# Nanobody mutations at a charged surface of a Metallosphaera PilT domain protein

Charged side chains give up favorable contact with water when they enter an interface, and need suitable partners in return. The site on the Metallosphaera PilT domain protein posed this problem with both signs of charge, as acidic and basic residues lay beside nonpolar ones across helices and loops. All structures, and all gains or losses in binding, were computed rather than measured.

Target sequence: MRVLLDTSFVLPVLGVEVKGTESSLERLSSHEVFFSEISMLEALWVLKKMSKSGTRVDMKRVKEGLLSLSGFKRVKTPLRVFYLARLNQDRHRDMIDLTLYFTALSLNMKFLTLDKELERIDDKGVIIHDLPP

Starting nanobody: QVQLVESGGRLVQTGGSLRLSCAASGDTFGGLYAGWFRQAPGKEREFVAAIRVTTGSTYYADSVAGRFTISRDNAKNTVALQMNSLKPEDTAIYYCAATLGDPRSTDPDYWGQGTQVTVSS

Predicted structure:
């Protein structure tokens, strides 16, 4: 399966535990896994906020996770996707979600996310919440 | 490690307004989503509102949409819930929550201790 990761699934690859991702993380190697620099930037921002909140972030594990991400495929969001995301803001408010959703749709991928809000616009069955065995 | 502390709960009359605040320990929230849940006596804890802290996007339960507004103050590391047009049905303990996962899940990474809101007829 061709799978685009959202931020909640990028974070555990970088060594940050996220509830509800555990079974999917064990199955990533059985799939063609993609990530976006959009999610990577959001993950880095989350890591910054975690360090400021007093949560210990293990930078050795982050470094190892970045090397692991280099083994996955990086997507280039088609420019028309940014237009599609803007057009659909009345259906869903979050531009990162919309951009990643339409990236996955445009590139014939599934979008792996824990957030169920996008199901309201997912006519094409792009959203998944877990990887199958 | 992260502690969330709610404040602002009190008794108000039907139709009144109230502002709840949630402060996180340290300099900032350590989640991807911050939000509010509530629990009335004898009922399950239910989702009220959430904000994605990176984008500012907001999400609301249908029962509060149009009446409640969630906002964040990054400088003060707080999240607020402005509650307008309050009804007796809004009477509950309101809990702040933070998570890296599903903002509507009742198993977030962190809970606050809760603040009581009581709306009298």
């Amino acid at each position: 399966m061709r799978v685009l990761l959202d931020t909640s699934f990028v974070l555990p690859v970088l060594g940050v535990e996220v509830k509800g991702t555990e079974s999917s993380l064990e199955r990533l190697s059985s799939h063609e896994v993609f990530f976006s620099e959009i999610s990577m930037l959001e993950a880095l921002w989350v890591l910054k906020k975690m360090s400021k909140s007093g949560t210990r972030v293990d930078m050795k594990r982050v470094k190892e996770g970045l090397l692991s991400l280099s083994g996955f495929k990086r997507v280039k969001t088609p420019l028309r996707v940014f237009y599609l995301a803007r057009l659909n803001q009345d259906r869903h408010r979050d531009m990162i979600d919309l951009t990643l959703y339409f990236t996955a749709l445009s590139l014939n991928m599934k979008f792996l996310t824990l957030d169920k809000e996008l199901e309201r616009i997912d006519d094409k069955g792009v959203i998944i919440h877990d990887l199958p065995p | 490690q992260v502690q969330l502390v709610e404040s602002g709960g009190r008794l108000v009359q039907t139709g009144g307004s109230l502002r709840l605040s949630c402060a996180a320990s340290g300099d900032t929230f350590g989640g991807l989503y911050a939000g509010w849940f509530r629990q009335a006596p004898g009922k399950e804890r239910e989702f009220v509102a959430a904000i994605r802290v990176t984008t500012g996007s907001t999400y609301y339960a249908d029962s509060v949409a149009g009446r409640f507004t969630i906002s964040r103050d990054n400088a003060k590391n707080t999240v607020a819930l402005q509650m307008n047009s309050l009804k007796p049905e809004d009477t509950a303990i309101y809990y702040c929550a933070a998570t890296l996962g599903d903002p509507r899940s009742t198993d977030p990474d962190y809970w606050g201790q809760g603040t009581q809101v009581t709306v009298s007829s």

Residues were numbered sequentially along each chain, without an antibody scheme. All mutations were in the binder, and each mutant was compared with the parent sequence, the best design at that point.

## The CDR3 loop and the acidic patch

The first mutant was p.Leu100Pro + p.Gly101Arg, in CDR3. Leu100 had rested against target Val18 and hydrogen-bonded through its backbone to target Ser8, while Gly101 grazed both and target Leu114. The change was predicted to hurt binding severely, and no reliable complex emerged. Proline may have disrupted the backbone bond, or arginine may have lacked room.

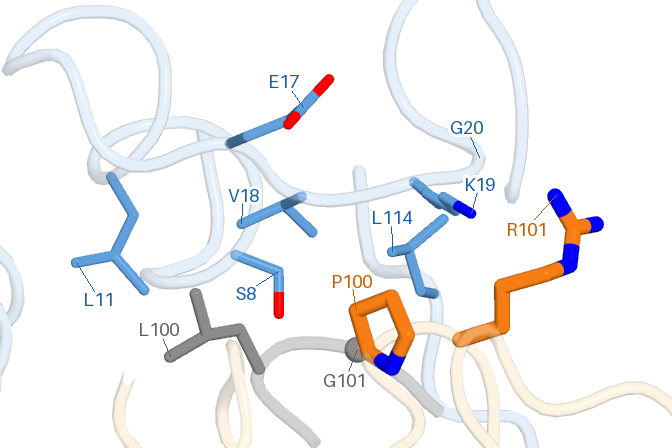
Binder p.Leu100Pro + p.Gly101Arg near target Ser8, Val18 and Leu114, with old side chains gray, new ones orange and target residues blue. The close-ups each come from a single predicted structure, whose polar contacts are dashed; the text counts only contacts that most of the models share.

In p.Gly31Ser + p.Tyr59Arg, Gly31 had lacked a steady partner and Tyr59 had leaned on target Glu117. The mutant was predicted to bind more tightly and became the parent sequence. Arg59 formed salt bridges with target Asp97, Asp115 and Glu117, whereas Ser31 only brushed target Val46. Placing a cation among these carboxylates plausibly helped, although neither mutation was tested alone.

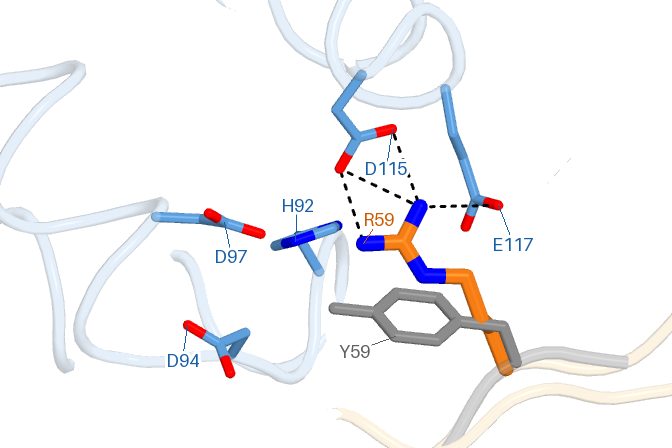
Binder p.Tyr59Arg with target Asp97, Asp115 and Glu117.

The pair p.Arg52Glu + p.Arg104Asn replaced Arg52, which had bridged to target Glu42, Asp94 and Asp97, and Arg104, which had paired with target Glu117 near target Arg120. Computed affinity was greatly compromised, and the binder could not be placed with confidence. Both cations were gone, and Glu52 would probably have been repelled by the acidic patch.

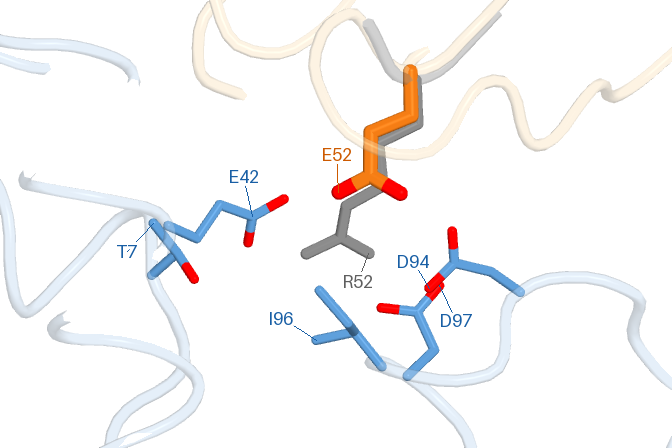
Binder p.Arg52Glu, laid onto the parent's pose, with target Glu42, Asp94 and Asp97.

Before p.Arg59Lys + p.Asp102Gln + p.Asp109Glu, Arg59 had bridged to target Asp97, Asp115 and Glu117, Asp102 had lain against target Leu114 near Asp115, and Asp109 had grazed target Lys19. The modelled interface bound far worse. Lys59 no longer paired with target Asp97, Gln102 touched target Leu114 and Asp115, and Glu109 bonded to the backbone of target Lys19, which lost its salt bridge to binder Asp107. The missing ion pairs may have outweighed the additions.

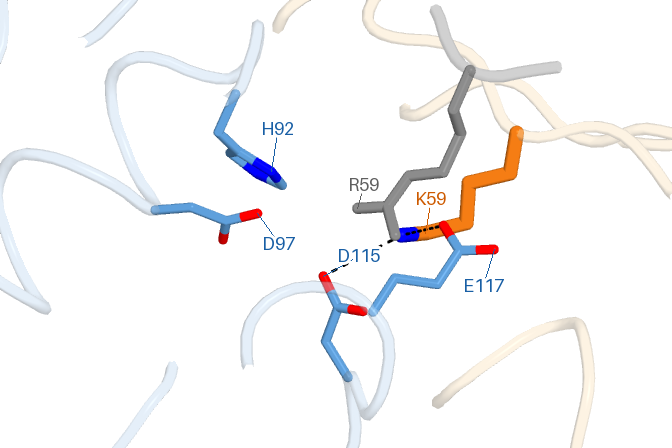
Binder p.Arg59Lys with target Asp97, Asp115 and Glu117.

The mutant p.Arg52Lys + p.Asp109Trp altered Arg52, which had touched target Ile96 besides its acidic partners, and Asp109, at the edge of target Lys19. For predicted binding, it was harmful. Lys52 preserved the salt bridges and Trp109 reached target Met50 and Thr55, but binder Arg59 lost its bridge to target Glu117. The contacts did not reveal which mutation was responsible.

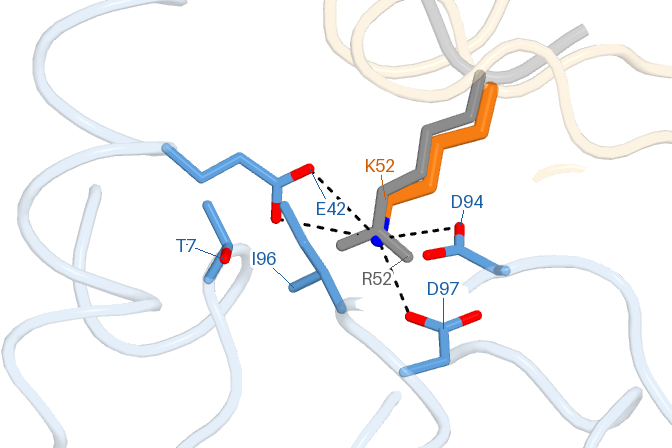
Binder p.Arg52Lys with target Glu42, Asp94, Ile96 and Asp97.

## CDR2 and the adjoining target helix

In p.Val53Lys + p.Ser57His, Val53 had skimmed target Trp45, and Ser57 had contacted target Arg93 and hydrogen-bonded to target Asp94. The change was predicted to hurt binding. Lys53 settled against target Trp45, while His57 touched target Asp94 and bonded to the backbone of target Met95. Losing the serine's hydrogen bond, or bringing a cation toward target Lys49, could have been the cost.

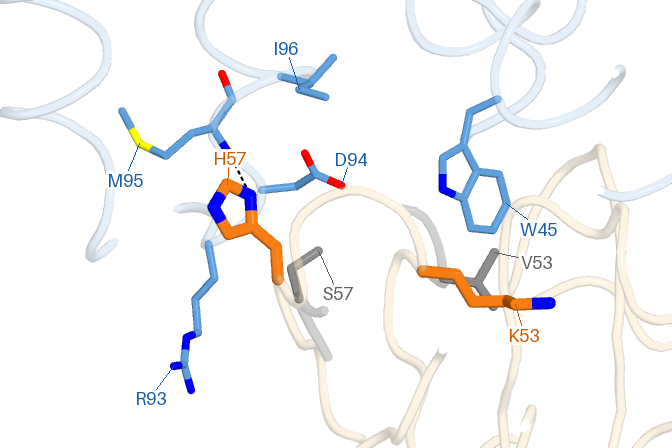
Binder p.Val53Lys + p.Ser57His with target Trp45, Asp94 and Met95.

The pair p.Val53Glu + p.Thr58Glu changed residues that had only grazed target Trp45 and Arg93, respectively. The resulting binder was expected to hold the target more tightly and became the parent sequence. Glu53 lay against target Trp45 and paired with target Lys49, while Glu58 paired with target Arg93. Matching the basic residues around the acidic patch was a likely benefit.

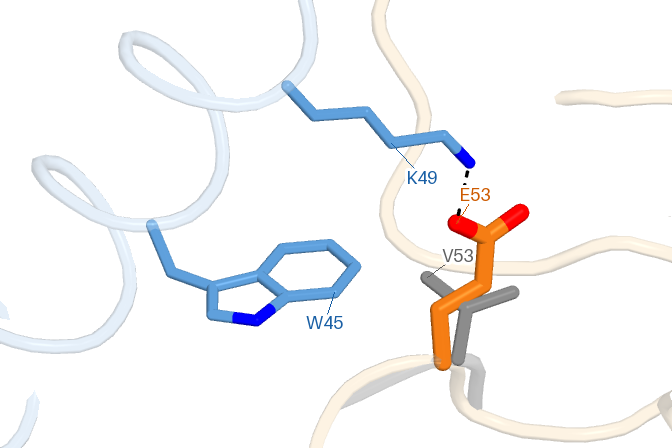
Binder p.Val53Glu with target Trp45 and Lys49.

Before p.Leu32His + p.Arg52Lys + p.Tyr110His, Leu32 had contacted target Thr7, Leu11, Glu42 and Val46, Arg52 had engaged the acidic patch, and Tyr110 had no steady partner. Predicted affinity improved, and the whole set was carried forward. His32 still touched target Thr7 and Val46, Lys52 kept the salt bridges, and His110 remained unengaged. Binder Asp27 gained a backbone hydrogen bond with target Lys52, although binder Glu53 and Arg59 lost their bridges to target Lys49 and Glu117, respectively. Better seating of CDR1 may have compensated.

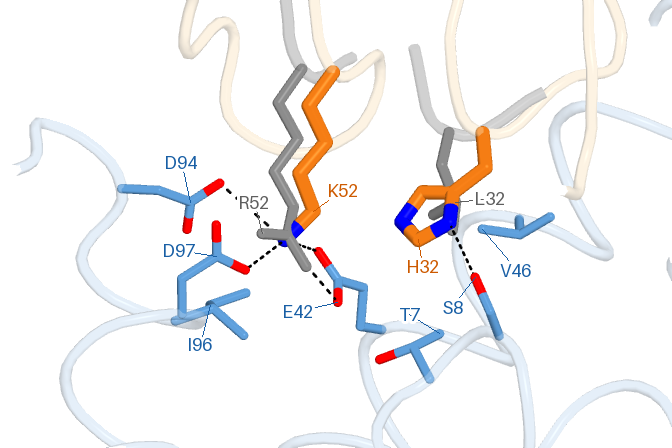
Binder p.Leu32His + p.Arg52Lys with target Thr7, Glu42, Val46, Asp94 and Asp97.

## CDR1, CDR3 and the flanks of the site

In p.Gly30Gln + p.Leu100Met, Gly30 had skimmed target Lys49, Met50 and Ser53, while Leu100 had contacted target Ser8, Val18 and Met50. The modelled interface bound worse. Gln30 hydrogen-bonded to target Ser53 and Thr55, and Met100 spread across target Val16, Val18, Val46 and Met50. However, binder positions 27, 28 and 100 lost hydrogen bonds involving backbone atoms, suggesting that the longer side chains had unseated the loops.

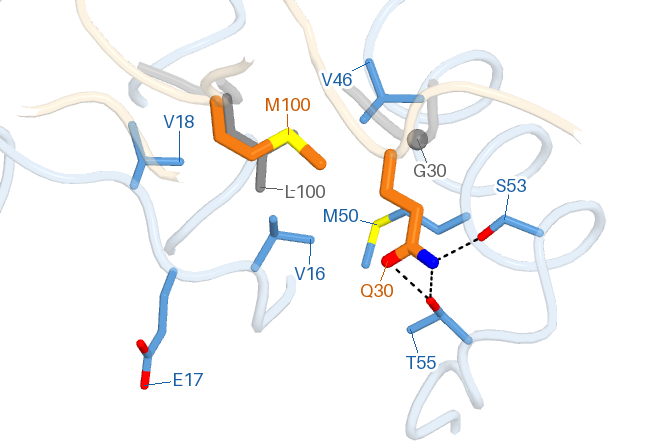
Binder p.Gly30Gln + p.Leu100Met with target Val18, Val46, Met50 and Ser53.

The mutant p.His32Leu + p.Lys52Arg + p.Asp107Glu reverted His32, on target Thr7 and Val46, and Lys52, in the acidic patch, and lengthened Asp107, the salt-bridge partner of target Lys19. It was computed to be harmful to binding. Leu32 and Arg52 recovered their earlier contacts, but Glu107 scarcely reached target Lys19, and CDR1 lost its bonds to the target backbone. Either loss could have mattered.

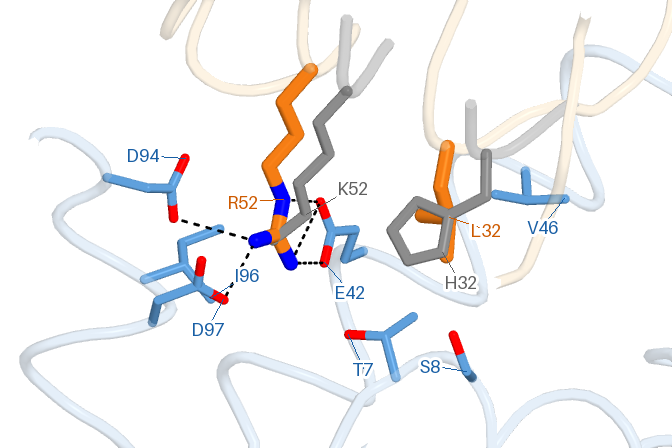
Binder p.His32Leu + p.Lys52Arg with target Thr7, Glu42, Val46 and Asp94.

The pair p.Thr54Pro + p.Leu100Lys replaced Thr54, which had hydrogen-bonded to target Glu42 beside Trp45, and Leu100, which had rested on target Val18 and Met50. The change was predicted to hurt binding greatly, and no dependable pose was found. Proline removed a hydroxyl and may have distorted CDR2, while lysine probably suited the nonpolar patch poorly.

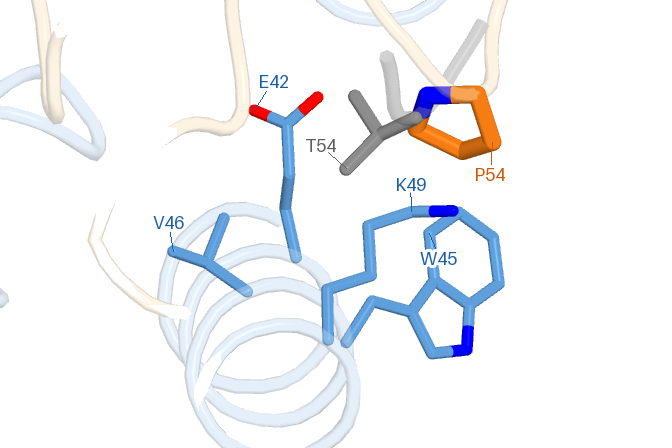
Binder p.Thr54Pro, laid onto the parent's pose, with target Glu42 and Trp45.

Before p.Asp27Phe + p.Gly30Tyr, Asp27 had bonded backbone to backbone with target Lys52, and Gly30 had lightly touched the same helix. The mutant was expected to bind far more loosely. Phe27 met target Ser53 and Tyr30 covered target Val46, Lys49 and Met50, but the hydrogen bonds from binder positions 27 and 28 disappeared. Aromatic bulk apparently could not substitute for that close polar fit.

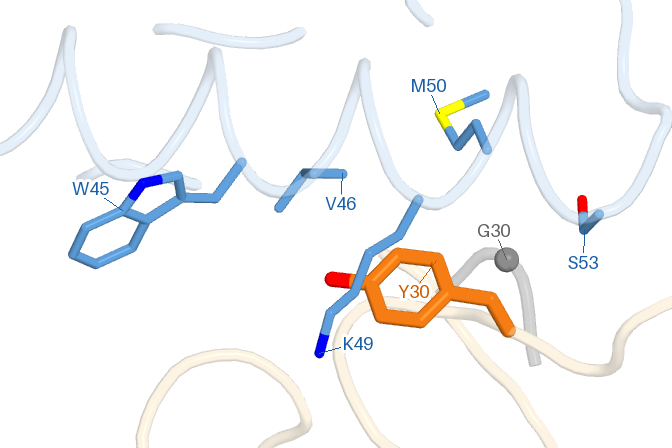
Binder p.Gly30Tyr with target Val46, Lys49 and Met50.

In p.Gly26Leu + p.Arg104Gly + p.Asp107Asn, Gly26 had grazed target Lys52 and Ser53, while Arg104 and Asp107 had paired with target Glu117 and Lys19, respectively. Computed affinity was severely compromised. Leu26 touched target Ser53, Gly104 had no steady contact, and Asn107 only brushed target Lys19. The binder shifted, and its Tyr33 left target Asp115, perhaps because the CDR3 salt bridges had helped hold the orientation.

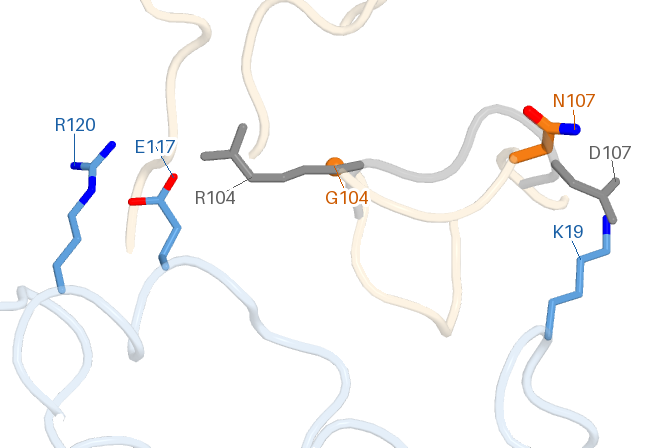
Binder p.Arg104Gly + p.Asp107Asn with target Lys19, Glu117 and Arg120.

## The acidic patch and its neighboring loops

The mutant p.His32Leu + p.Asp102Ser altered His32, on target Thr7 and Val46, and Asp102, which by then paired with target Lys116. The modelled interface bound much worse. Leu32 retained only target Val46, and Ser102 bonded to the backbone of target Leu114. The lost salt bridge may have contributed, as may the loss of packing between binder Tyr33 and target Asp115.

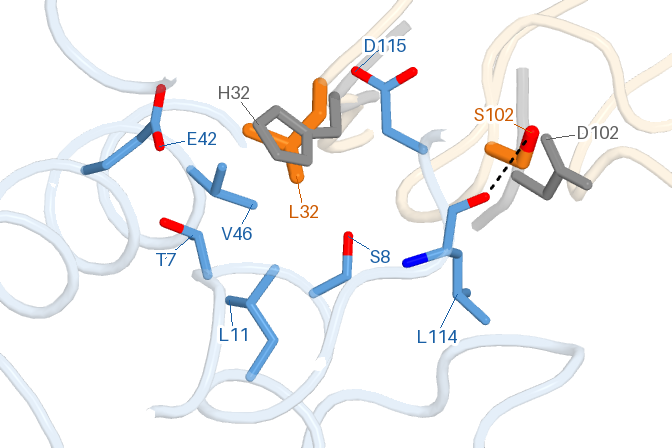
Binder p.His32Leu + p.Asp102Ser with target Thr7, Val46, Leu114 and Asp115.

Before p.Gly30Ser + p.Thr55Ser + p.Arg104Ser, Gly30 had skimmed the target helix, Thr55 had bonded to target Asp94 and touched Ile96, and Arg104 had paired with target Glu117. For predicted binding, the combination was very harmful, leaving no credible complex. Removing the arginine's charge was a plausible cause, but could not be separated from losing the threonine's methyl group or enlarging the glycine.

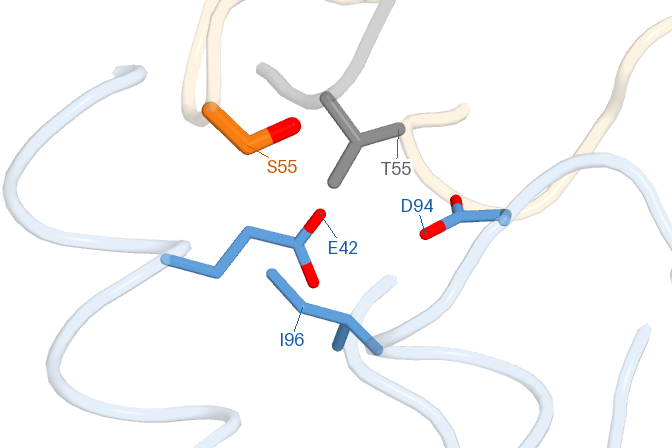
Binder p.Thr55Ser with target Glu42, Asp94 and Ile96.

In p.Tyr33Phe + p.Gly101Leu + p.Asp107Glu, Tyr33 had hydrogen-bonded to target Asp115, Gly101 had grazed target Val18, Lys19 and Leu114, and Asp107 had paired with target Lys19. The change was predicted to hurt binding severely, and the pose was too uncertain to interpret. The missing hydroxyl, crowding at position 101 and a displaced carboxylate were all possible reasons.

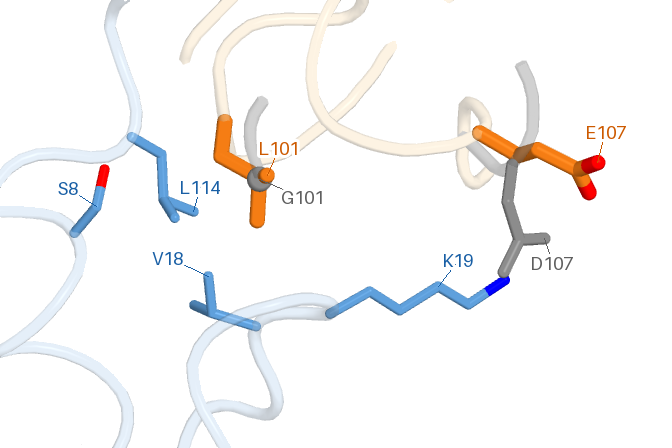
Binder p.Gly101Leu + p.Asp107Glu with target Val18, Lys19 and Leu114.

The mutant p.Thr28Gly + p.Ser57Asp + p.Arg59Ala replaced Thr28, bonded to the backbone of target Lys49, Ser57, bonded to target Asp94, and Arg59, paired with target Asp97 and Asp115. It was expected to bind far more loosely. Gly28 merely brushed target Ser53, Ala59 touched only target Glu117, and Asp57 sat near target Asp94, Asp97 and Asp115. Repulsion had probably replaced attraction at the acidic patch.

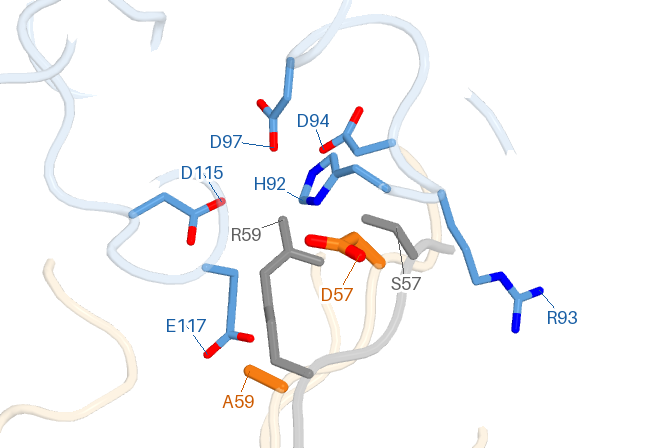
Binder p.Ser57Asp + p.Arg59Ala with target Asp94, Asp97, Asp115 and Glu117.

## The whole interface

The best design carried p.Gly31Ser + p.Leu32His + p.Arg52Lys + p.Val53Glu + p.Thr58Glu + p.Tyr59Arg + p.Tyr110His. It was predicted to bind far better than the starting nanobody, through a confidently modelled interface.

Final sequence: QVQLVESGGRLVQTGGSLRLSCAASGDTFGSHYAGWFRQAPGKEREFVAAIKETTGSERYADSVAGRFTISRDNAKNTVALQMNSLKPEDTAIYYCAATLGDPRSTDPDHWGQGTQVTVSS

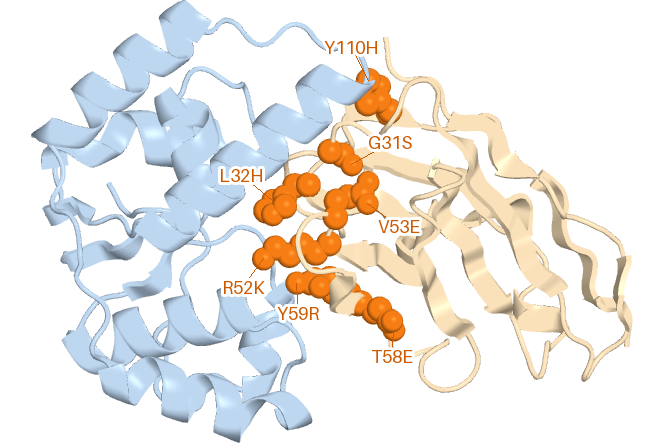
The final complex, with the target pale blue, the binder pale orange and side chains that differ from the start as orange spheres.

The predictions favored binder cations facing the target's acids: lysine or arginine at position 52 for Glu42, Asp94 and Asp97, arginine at 59 for Asp97 and Asp115, and arginine at 104 for Glu117. Around them, binder Tyr33, Thr54, Thr55 and Ser57 supplied hydrogen bonds without adding negative charge. At the rim the preference reversed, with binder Asp102, Asp107 and framework Asp62 pairing with target Lys116, Lys19 and Arg120, respectively. Binder Leu100 covered the nonpolar patch, while binder Asp27 and Thr28 held the backbone of the target helix.

Because mutations came in groups, individual penalties remained inferences. The predictions disfavored acids at binder positions 52 and 57, proline at 54 and 100, larger residues in place of Gly30 and Gly101, and replacement of the charged CDR3 contacts, even by glutamate at 107. Extra packing from larger side chains generally failed to repay the hydrogen bonds and salt bridges lost alongside it.